# Variants of an antibody Fv directed at arsenate reductase

Target, arsenate reductase from Micrococcales: MTTAAAITKPTVLFICQHNAGRSQLGAHLLDVVAPGEFVSTSAGLKPAAEINPVVAESLHELGVDTSAARPRLVTEDDLADADVVVVMKPGLALPGPVAGRLVEWEFPNPEEWDLDGVRGMRDAVAAQVRELAADLTAAR

Starting Fv, with heavy (HC) and light (LC) chains each numbered sequentially: VH: QVQLVQSGAEVKKPGSSVKVSCKASGGSFSSHKIHWVRQAPGQGLEWIGRIYPAKGSTNYNQKFKGRATITADKSTSTAYMELSSLRSEDTAVYYCAREDSDDPGLLDYWGQGTLVTVSS VL: QIQLTQSPSSLSASVGDRVTITCSASSSDITLTWYQQKPGKAPKAWIYYDSNLASGVPSRFSGSGSGTDYTLTISSLQPEDFATYYCQQGYRSPWTFGGGTKVEIK

Predicted starting complex, target first:
Amino acid sequence: MTTAAAITKPTVLFICQHNAGRSQLGAHLLDVVAPGEFVSTSAGLKPAAEINPVVAESLHELGVDTSAARPRLVTEDDLADADVVVVMKPGLALPGPVAGRLVEWEFPNPEEWDLDGVRGMRDAVAAQVRELAADLTAAR
Amino acid sequence: QVQLVQSGAEVKKPGSSVKVSCKASGGSFSSHKIHWVRQAPGQGLEWIGRIYPAKGSTNYNQKFKGRATITADKSTSTAYMELSSLRSEDTAVYYCAREDSDDPGLLDYWGQGTLVTVSS
Amino acid sequence: QIQLTQSPSSLSASVGDRVTITCSASSSDITLTWYQQKPGKAPKAWIYYDSNLASGVPSRFSGSGSGTDYTLTISSLQPEDFATYYCQQGYRSPWTFGGGTKVEIK
């Protein structure tokens, strides 16, 4: 085998308002549907103190450990460094331009939803993420 | 413990340049952005710009574009800020500050400041 | 550029008083940090992401706000709280600071 160039997995950054629900679902579910294929990250415009506990419970039902999940502020550098930026709702006032591919989705805020409602969103996000992963793999 | 130590006070003539150093210790240097902020006597704080040593990338306040140059030397864990074409209104204390890598937007450690006096 | 306007520019209060400092932003959708600065010293991070206390900051300090209006509150002023407090946004370049609020003890 000749010298292999450094292989960099594409970085996918999911963004919502608080980084407590929708973007946490996107980032964790990408790792579920395409394990090891991407660097999956998330951030928010106004980070909450913690992941939404109902969202975390819905992910736990799939065997996902969210104990290290911590909402964080989106930065200009995040947008410059990501290969793909996924906004979970239209009209987010991002701190700068997206250098890579911008994907715009629309999911309602699950903040006060019960677990049944959040399960529905989780499954819808998983389907969208599965399609995105297939699209990104085909484009290689 | 993270510490930022700056070079000593300087007195400069108008039209000259100054280069202030900021040596970091007690933490990872290349993974933290280093910012430069100045404070004129009796005045508030003004952002000059920052460097990300891991990437070598910089971002400047447009007010200082063309006059400020921010660099870093990873081998000595030292950031530098050079300000050229000095004017009397550039008299200020110049601070370096580290941006927290886990909480972006937060300047968690600051140098002691470097007084630069521009006298005509 | 996002402008931050602090009010008041200075205040005097007695030990034990409740003190409130405000910071108004020219744009919404920012995240605010507060710094404490004592004379002759560098600023210290005090409150970040609007309401999180930095390490070692006493619980008598709190931050709040939404949209364009933010506050720093000291529930019971102590002699060591004499300082100038600055708000700052690091969301959009250029980073900007408020004009500062000087808190003096009577």

All structures and outcomes are computed rather than measured, and real binding may differ.

## Step 1: HC p.Lys55Glu

Built from the starting Fv, the HC p.Lys55Glu variant is predicted to be the weaker binder. HC Lys55, in CDR-H2, forms a salt bridge with target Asp81, whereas the variant cannot be placed reliably. Glutamate presumably turns that attraction into repulsion. The starting Fv remains the parent sequence.

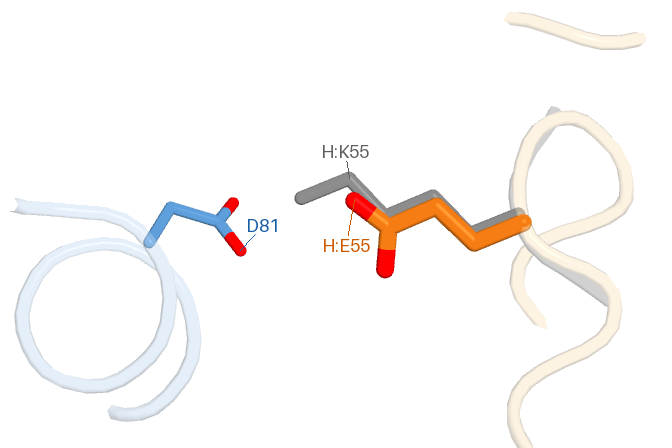
HC p.Lys55Glu overlaid on the parent pose near target Asp81, with the old side chain gray, the new one orange and target residues blue. Only one of the repeated predictions is pictured each time, with dashes for its possible hydrogen bonds; the text goes by what most predictions agree on, which may be fewer bonds.

## Step 2: HC p.Lys55Asn and LC p.Tyr49Ile

Combining HC p.Lys55Asn with LC p.Tyr49Ile is a predicted setback. Asparagine lacks the charge that pairs with target Asp81, and isoleucine lacks the CDR-L2 ring that rests against target Pro47 and Leu73. Either loss could matter, and no dependable pose emerges. Neither change is kept.

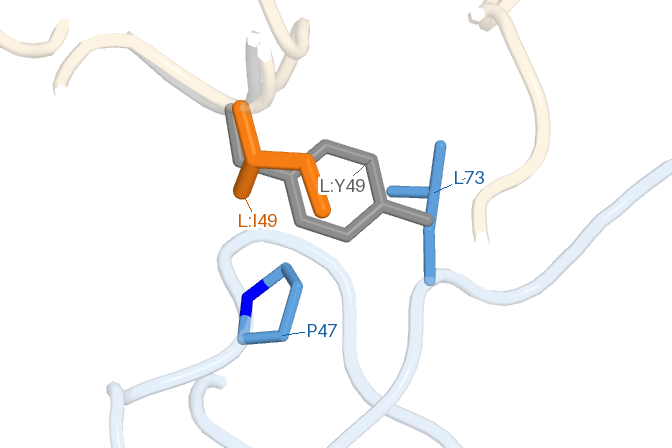
LC p.Tyr49Ile overlaid on the parent pose beside target Pro47 and Leu73.

## Step 3: LC p.Tyr91Phe

The LC p.Tyr91Phe variant is expected to associate with the target more readily than the parent sequence. In CDR-L3, tyrosine contacts target Leu73 and Pro95 and hydrogen-bonds to the backbone of target Ala93. Phenylalanine gives up that bond and settles against target Leu45, Leu94 and Pro95, suggesting that nonpolar packing matters more here than the hydroxyl. The change is carried forward.

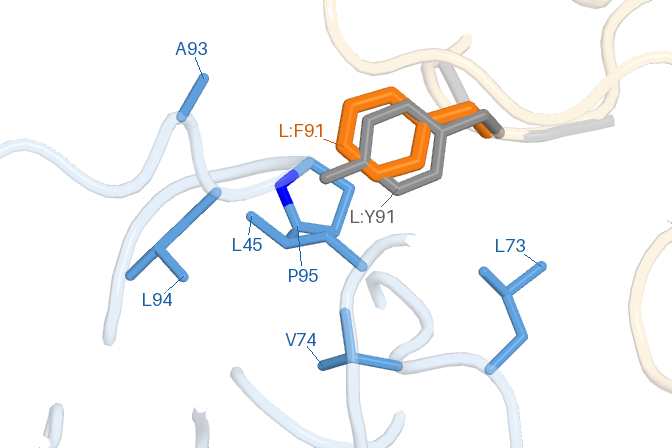
LC p.Tyr91Phe among target Leu45, Leu73, Ala93, Leu94 and Pro95.

## Step 4: HC p.Arg50His and HC p.Pro104His

Together, HC p.Arg50His and HC p.Pro104His greatly decrease predicted affinity. In the parent sequence, HC Arg50 in CDR-H2 forms a salt bridge with target Asp77, and HC Pro104 in CDR-H3 lies against target Thr75. Histidine, mostly neutral, probably reproduces neither arginine's charge nor proline's compact shape, but the variant's pose is uncertain and the effects cannot be separated. Both changes are dropped.

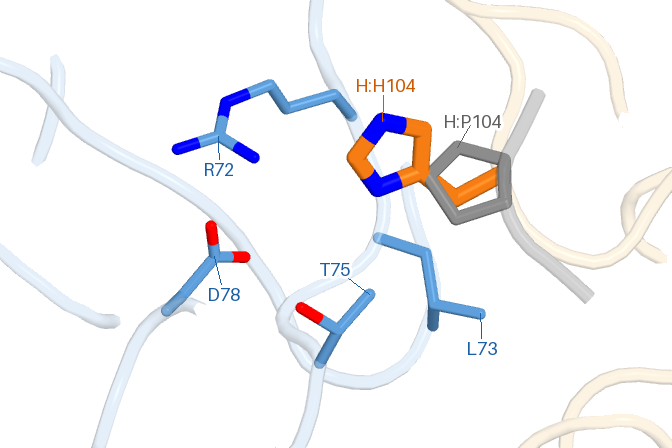
HC p.Pro104His with target Arg72, Leu73, Thr75 and Asp78.

## Step 5: LC p.Tyr49Leu

In the presence of LC p.Tyr49Leu, modelled binding appears diminished. The tyrosine lies against target Pro47 and Leu73, while the leucine variant has no well-defined placement. Hydrophobicity alone seems insufficient, perhaps because a flat aromatic face suits the proline ring better. Tyrosine is retained.

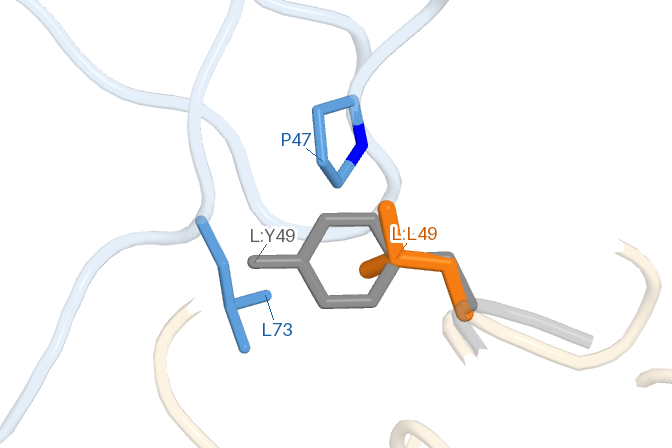
LC p.Tyr49Leu with target Pro47 and Leu73.

## Step 6: LC p.Arg92Trp

With LC p.Arg92Trp, affinity is expected to stay about the same. The CDR-L3 arginine hydrogen-bonds to the backbone of target Leu94 and leans on target Pro95, whereas tryptophan covers target Ala93, Leu94 and Pro95 without that bond.

Elsewhere, LC Ser93 loses its hydrogen bonds to target Glu76, LC Phe91 gains contact with target Leu73, and HC Asp102 trades a backbone hydrogen bond to target Arg70 for a salt bridge. Gains and losses plausibly cancel, and the parent sequence stands.

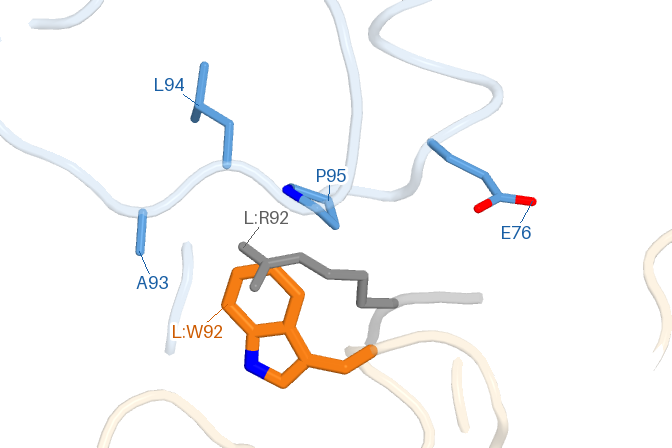
LC p.Arg92Trp with target Glu76, Ala93, Leu94 and Pro95.

## Step 7: LC p.Arg92His

Derived from the same parent sequence, the LC p.Arg92His variant is predicted to be a far weaker binder. Histidine may be too short to preserve arginine's contacts with target Leu94 and Pro95, and too small to compensate as tryptophan seems to. Without a trustworthy pose, this remains conjecture. Arginine stays.

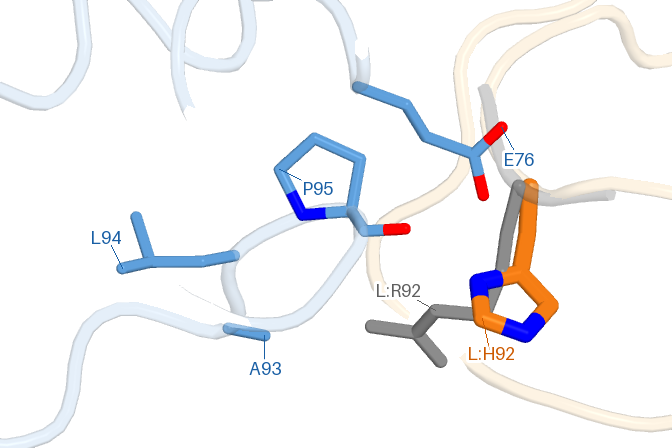
LC p.Arg92His with target Glu76, Ala93, Leu94 and Pro95.

## Step 8: LC p.Asp29Ile and LC p.Tyr49Met

Pairing LC p.Asp29Ile with LC p.Tyr49Met is a large computed setback. LC Asp29, in CDR-L1, only grazes target Gln17, Lys46 and Ala93, whereas LC Tyr49 sits against target Pro47 and Leu73. Losing the ring is a plausible cause, but the variant cannot be positioned with confidence, and the isoleucine may contribute. Neither change is adopted.

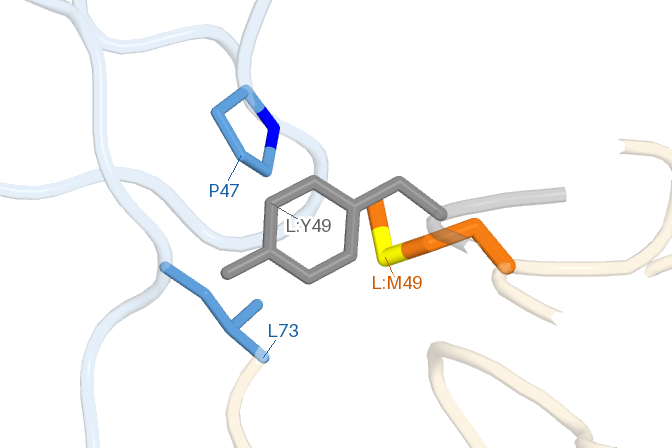
LC p.Tyr49Met with target Pro47 and Leu73.

## Step 9: HC p.Arg50Lys and LC p.Arg92Leu

The variant carrying HC p.Arg50Lys and LC p.Arg92Leu is expected to associate less readily than the parent sequence. Lysine preserves the salt bridge with target Asp77. Leucine still touches target Pro95 but cannot hydrogen-bond to the backbone of target Leu94, and LC Ser93 loses its backbone hydrogen bond to target Glu76. These losses point toward the LC change without isolating it. Both arginines remain.

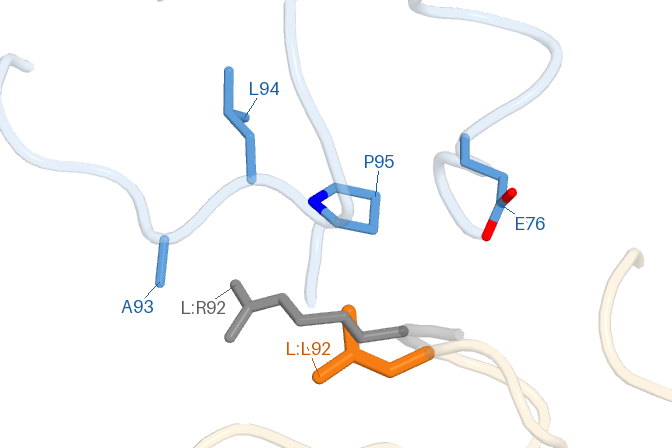
LC p.Arg92Leu with target Glu76, Ala93, Leu94 and Pro95.

## Step 10: LC p.Asn52Phe

The LC p.Asn52Phe change increases predicted affinity. Asparagine at this CDR-L2 position makes no lasting contact, while phenylalanine reaches target Ala48 and Ala49. The small alanines probably let the ring approach closely and bury additional nonpolar surface. This variant becomes the parent sequence.

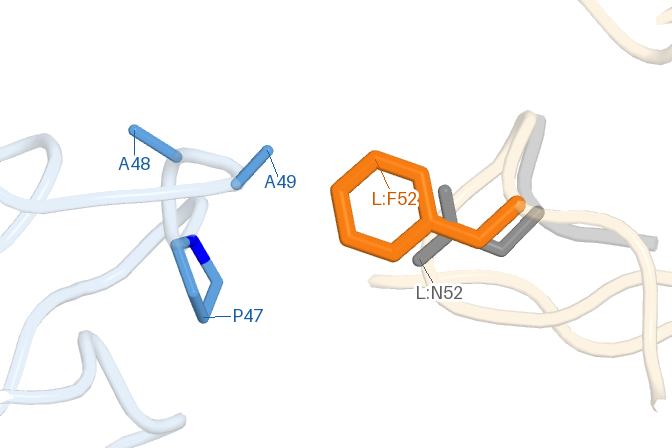
LC p.Asn52Phe with target Pro47, Ala48 and Ala49.

## Step 11: HC p.Ser101Lys and HC p.Asp103Thr

With HC p.Ser101Lys and HC p.Asp103Thr present in CDR-H3, modelled binding appears enhanced. Neither serine nor lysine at HC position 101 engages the target consistently. HC Asp103 forms a salt bridge with target Arg70, which threonine merely brushes, while LC Tyr49 gains a hydrogen bond to the backbone of target Leu73. The local contacts do not explain the gain, and neither change can be credited alone. Both are carried forward.

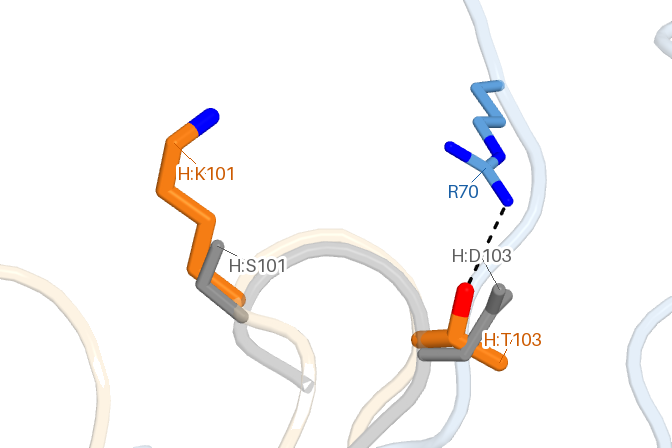
HC p.Asp103Thr and HC p.Ser101Lys with target Arg70.

## Step 12: LC p.Tyr49Pro

With LC p.Tyr49Pro, affinity is expected to fall sharply. Proline keeps neither tyrosine's packing against target Pro47 and Leu73 nor its hydrogen bond to the latter's backbone, and the Fv adopts a different pose. Besides removing the aromatic ring, proline may distort CDR-L2. The change is discarded.

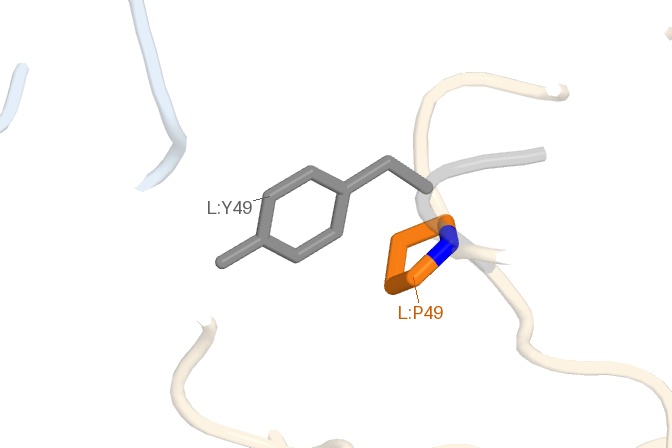
LC p.Tyr49Pro, with the parent Fv superimposed on the variant's pose.

## Step 13: HC p.Thr103Ala and LC p.Ser93Phe

Built from the parent sequence, the variant with HC p.Thr103Ala and LC p.Ser93Phe is the weaker predicted binder. Alanine loses threonine's marginal contact with target Arg70. In CDR-L3, phenylalanine keeps the backbone hydrogen bond to target Glu76 but replaces serine's side-chain bond with packing, while LC Arg92 gains a hydrogen bond to the backbone of target Pro95. A hydroxyl probably suits the carboxylate better than a ring does, although either change could be responsible. Neither is kept.

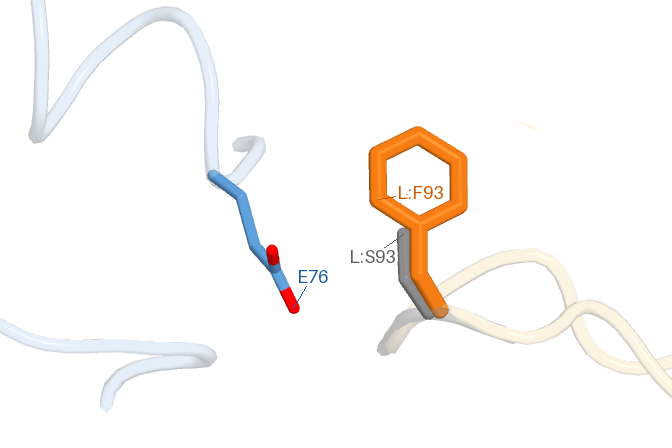
LC p.Ser93Phe beside target Glu76.

## Step 14: LC p.Asp50Asn

LC p.Asp50Asn is predicted to be a setback. The CDR-L2 aspartate forms a salt bridge with target Lys46, whereas the similarly sized but neutral asparagine makes no stable contact.

The pose shifts, separating HC Pro104 from target Thr75 and breaking the backbone hydrogen bond between LC Ile30 and target Lys46. Target Asp81 now pairs with HC Lys33 and HC Arg50 instead of HC Lys55. The negative charge thus seems to hold the Fv in register, and aspartate is retained.

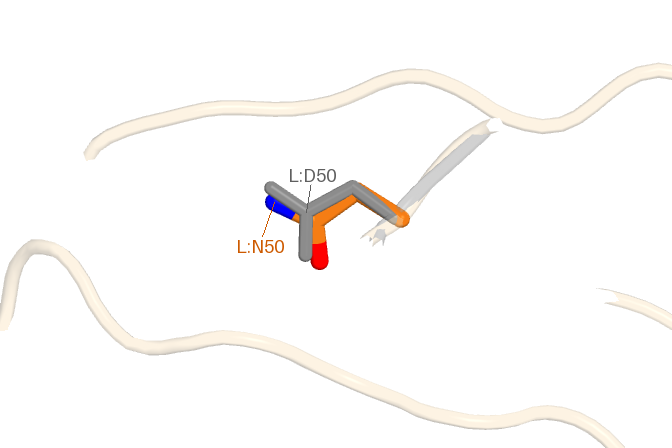
LC p.Asp50Asn, with the parent Fv superimposed on the variant's pose.

## Step 15: LC p.Phe91Asp

The LC p.Phe91Asp variant is expected to associate far less readily than the parent sequence. Phenylalanine here nestles among target Leu45, Leu73, Leu94 and Pro95, of which aspartate reaches only Leu73. HC Pro104 also loses contact with target Thr75, and LC Ser93 loses its side-chain bond to target Glu76. Placing a charge in this hydrophobic patch is probably costly. The change is dropped.

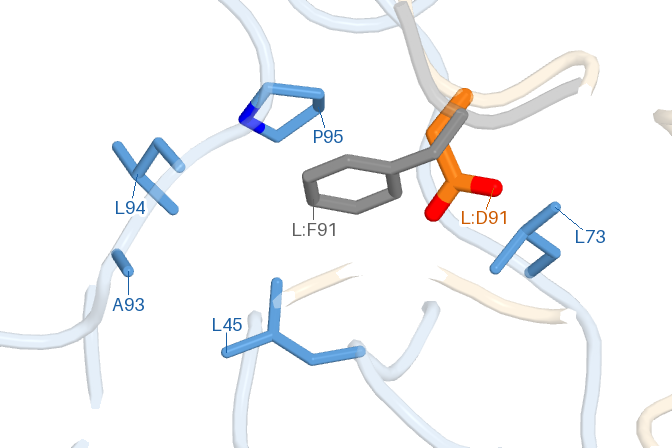
LC p.Phe91Asp with target Leu45, Leu73, Ala93, Leu94 and Pro95.

## Step 16: LC p.Phe91Tyr

The LC p.Phe91Tyr change leaves predicted affinity essentially unaltered. Tyrosine loses contact with target Leu45, keeps target Leu73, Leu94 and Pro95, and restores the hydrogen bond to the backbone of target Ala93. Phenylalanine's advantage in step 3 may therefore depend on the surrounding sequence. The parent sequence keeps phenylalanine.

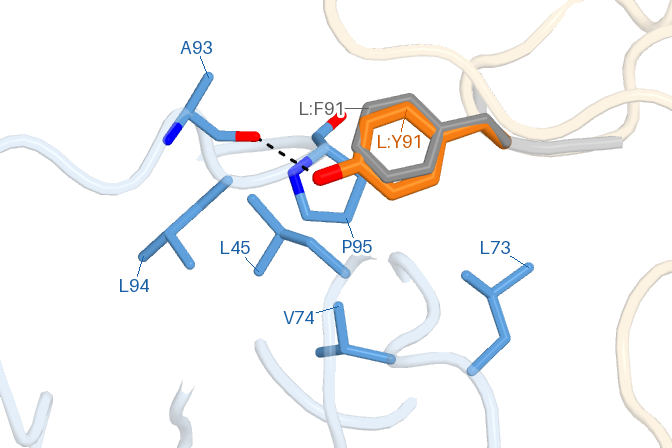
LC p.Phe91Tyr among target Leu45, Leu73, Ala93, Leu94 and Pro95.

## Step 17: LC p.Gly90Trp

In the presence of LC p.Gly90Trp, computed binding appears diminished. Both glycine and tryptophan at this CDR-L3 position only skim target Leu73. HC Pro104 gains contact with target Arg72, and LC Arg92 a hydrogen bond to the backbone of target Pro95. However, LC Phe91 loses its packing against target Leu45 and Leu73, and LC Thr31 its bond to the backbone of target Leu45. The added bulk apparently unsettles its neighbors, and glycine stays.

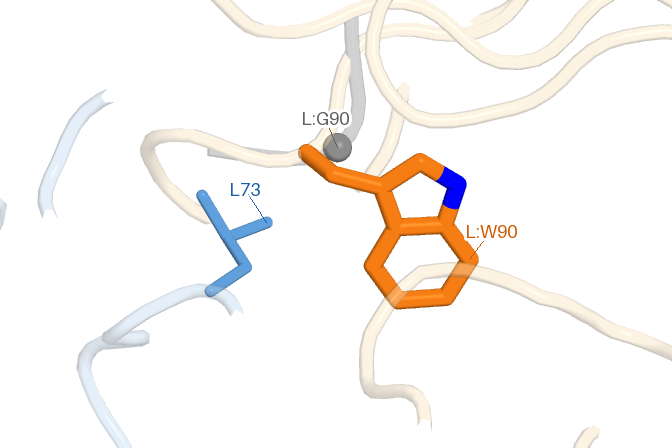
LC p.Gly90Trp beside target Leu73.

## LC p.Tyr91Phe, LC p.Asn52Phe, HC p.Ser101Lys and HC p.Asp103Thr combined

The best design of the series carries these four changes. It is predicted to bind far better than the starting Fv, with a confidently modelled interface.

Final Fv: VH: QVQLVQSGAEVKKPGSSVKVSCKASGGSFSSHKIHWVRQAPGQGLEWIGRIYPAKGSTNYNQKFKGRATITADKSTSTAYMELSSLRSEDTAVYYCAREDKDTPGLLDYWGQGTLVTVSS VL: QIQLTQSPSSLSASVGDRVTITCSASSSDITLTWYQQKPGKAPKAWIYYDSFLASGVPSRFSGSGSGTDYTLTISSLQPEDFATYYCQQGFRSPWTFGGGTKVEIK

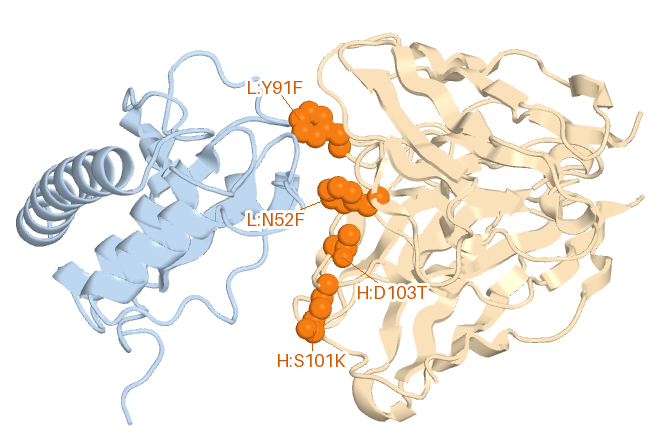
The final complex, with the target pale blue, the Fv pale orange and side chains that differ from the start as orange spheres.

On the target's nonpolar loop surfaces, the predictions favor aromatic side chains: LC Tyr49 against target Pro47 and Leu73, LC Phe52 over target Ala48 and Ala49, and phenylalanine or tyrosine at LC position 91 beside target Leu94 and Pro95. LC position 92 accepts arginine or tryptophan.

They also favor complementary polar groups, with HC Lys33 and HC Arg50 facing target Asp77, HC Lys55 facing target Asp81, LC Asp50 facing target Lys46, and LC Ser93 bonding to target Glu76. LC Ile30, Thr31 and Tyr70 add hydrogen bonds to the target's Leu45–Lys46 segment, though no step varies them.

The predictions argue against neutralizing or reversing those paired charges, replacing LC Tyr49 with an aliphatic residue or proline, and introducing bulk at LC position 90, aspartate at LC position 91 or histidine at LC position 92.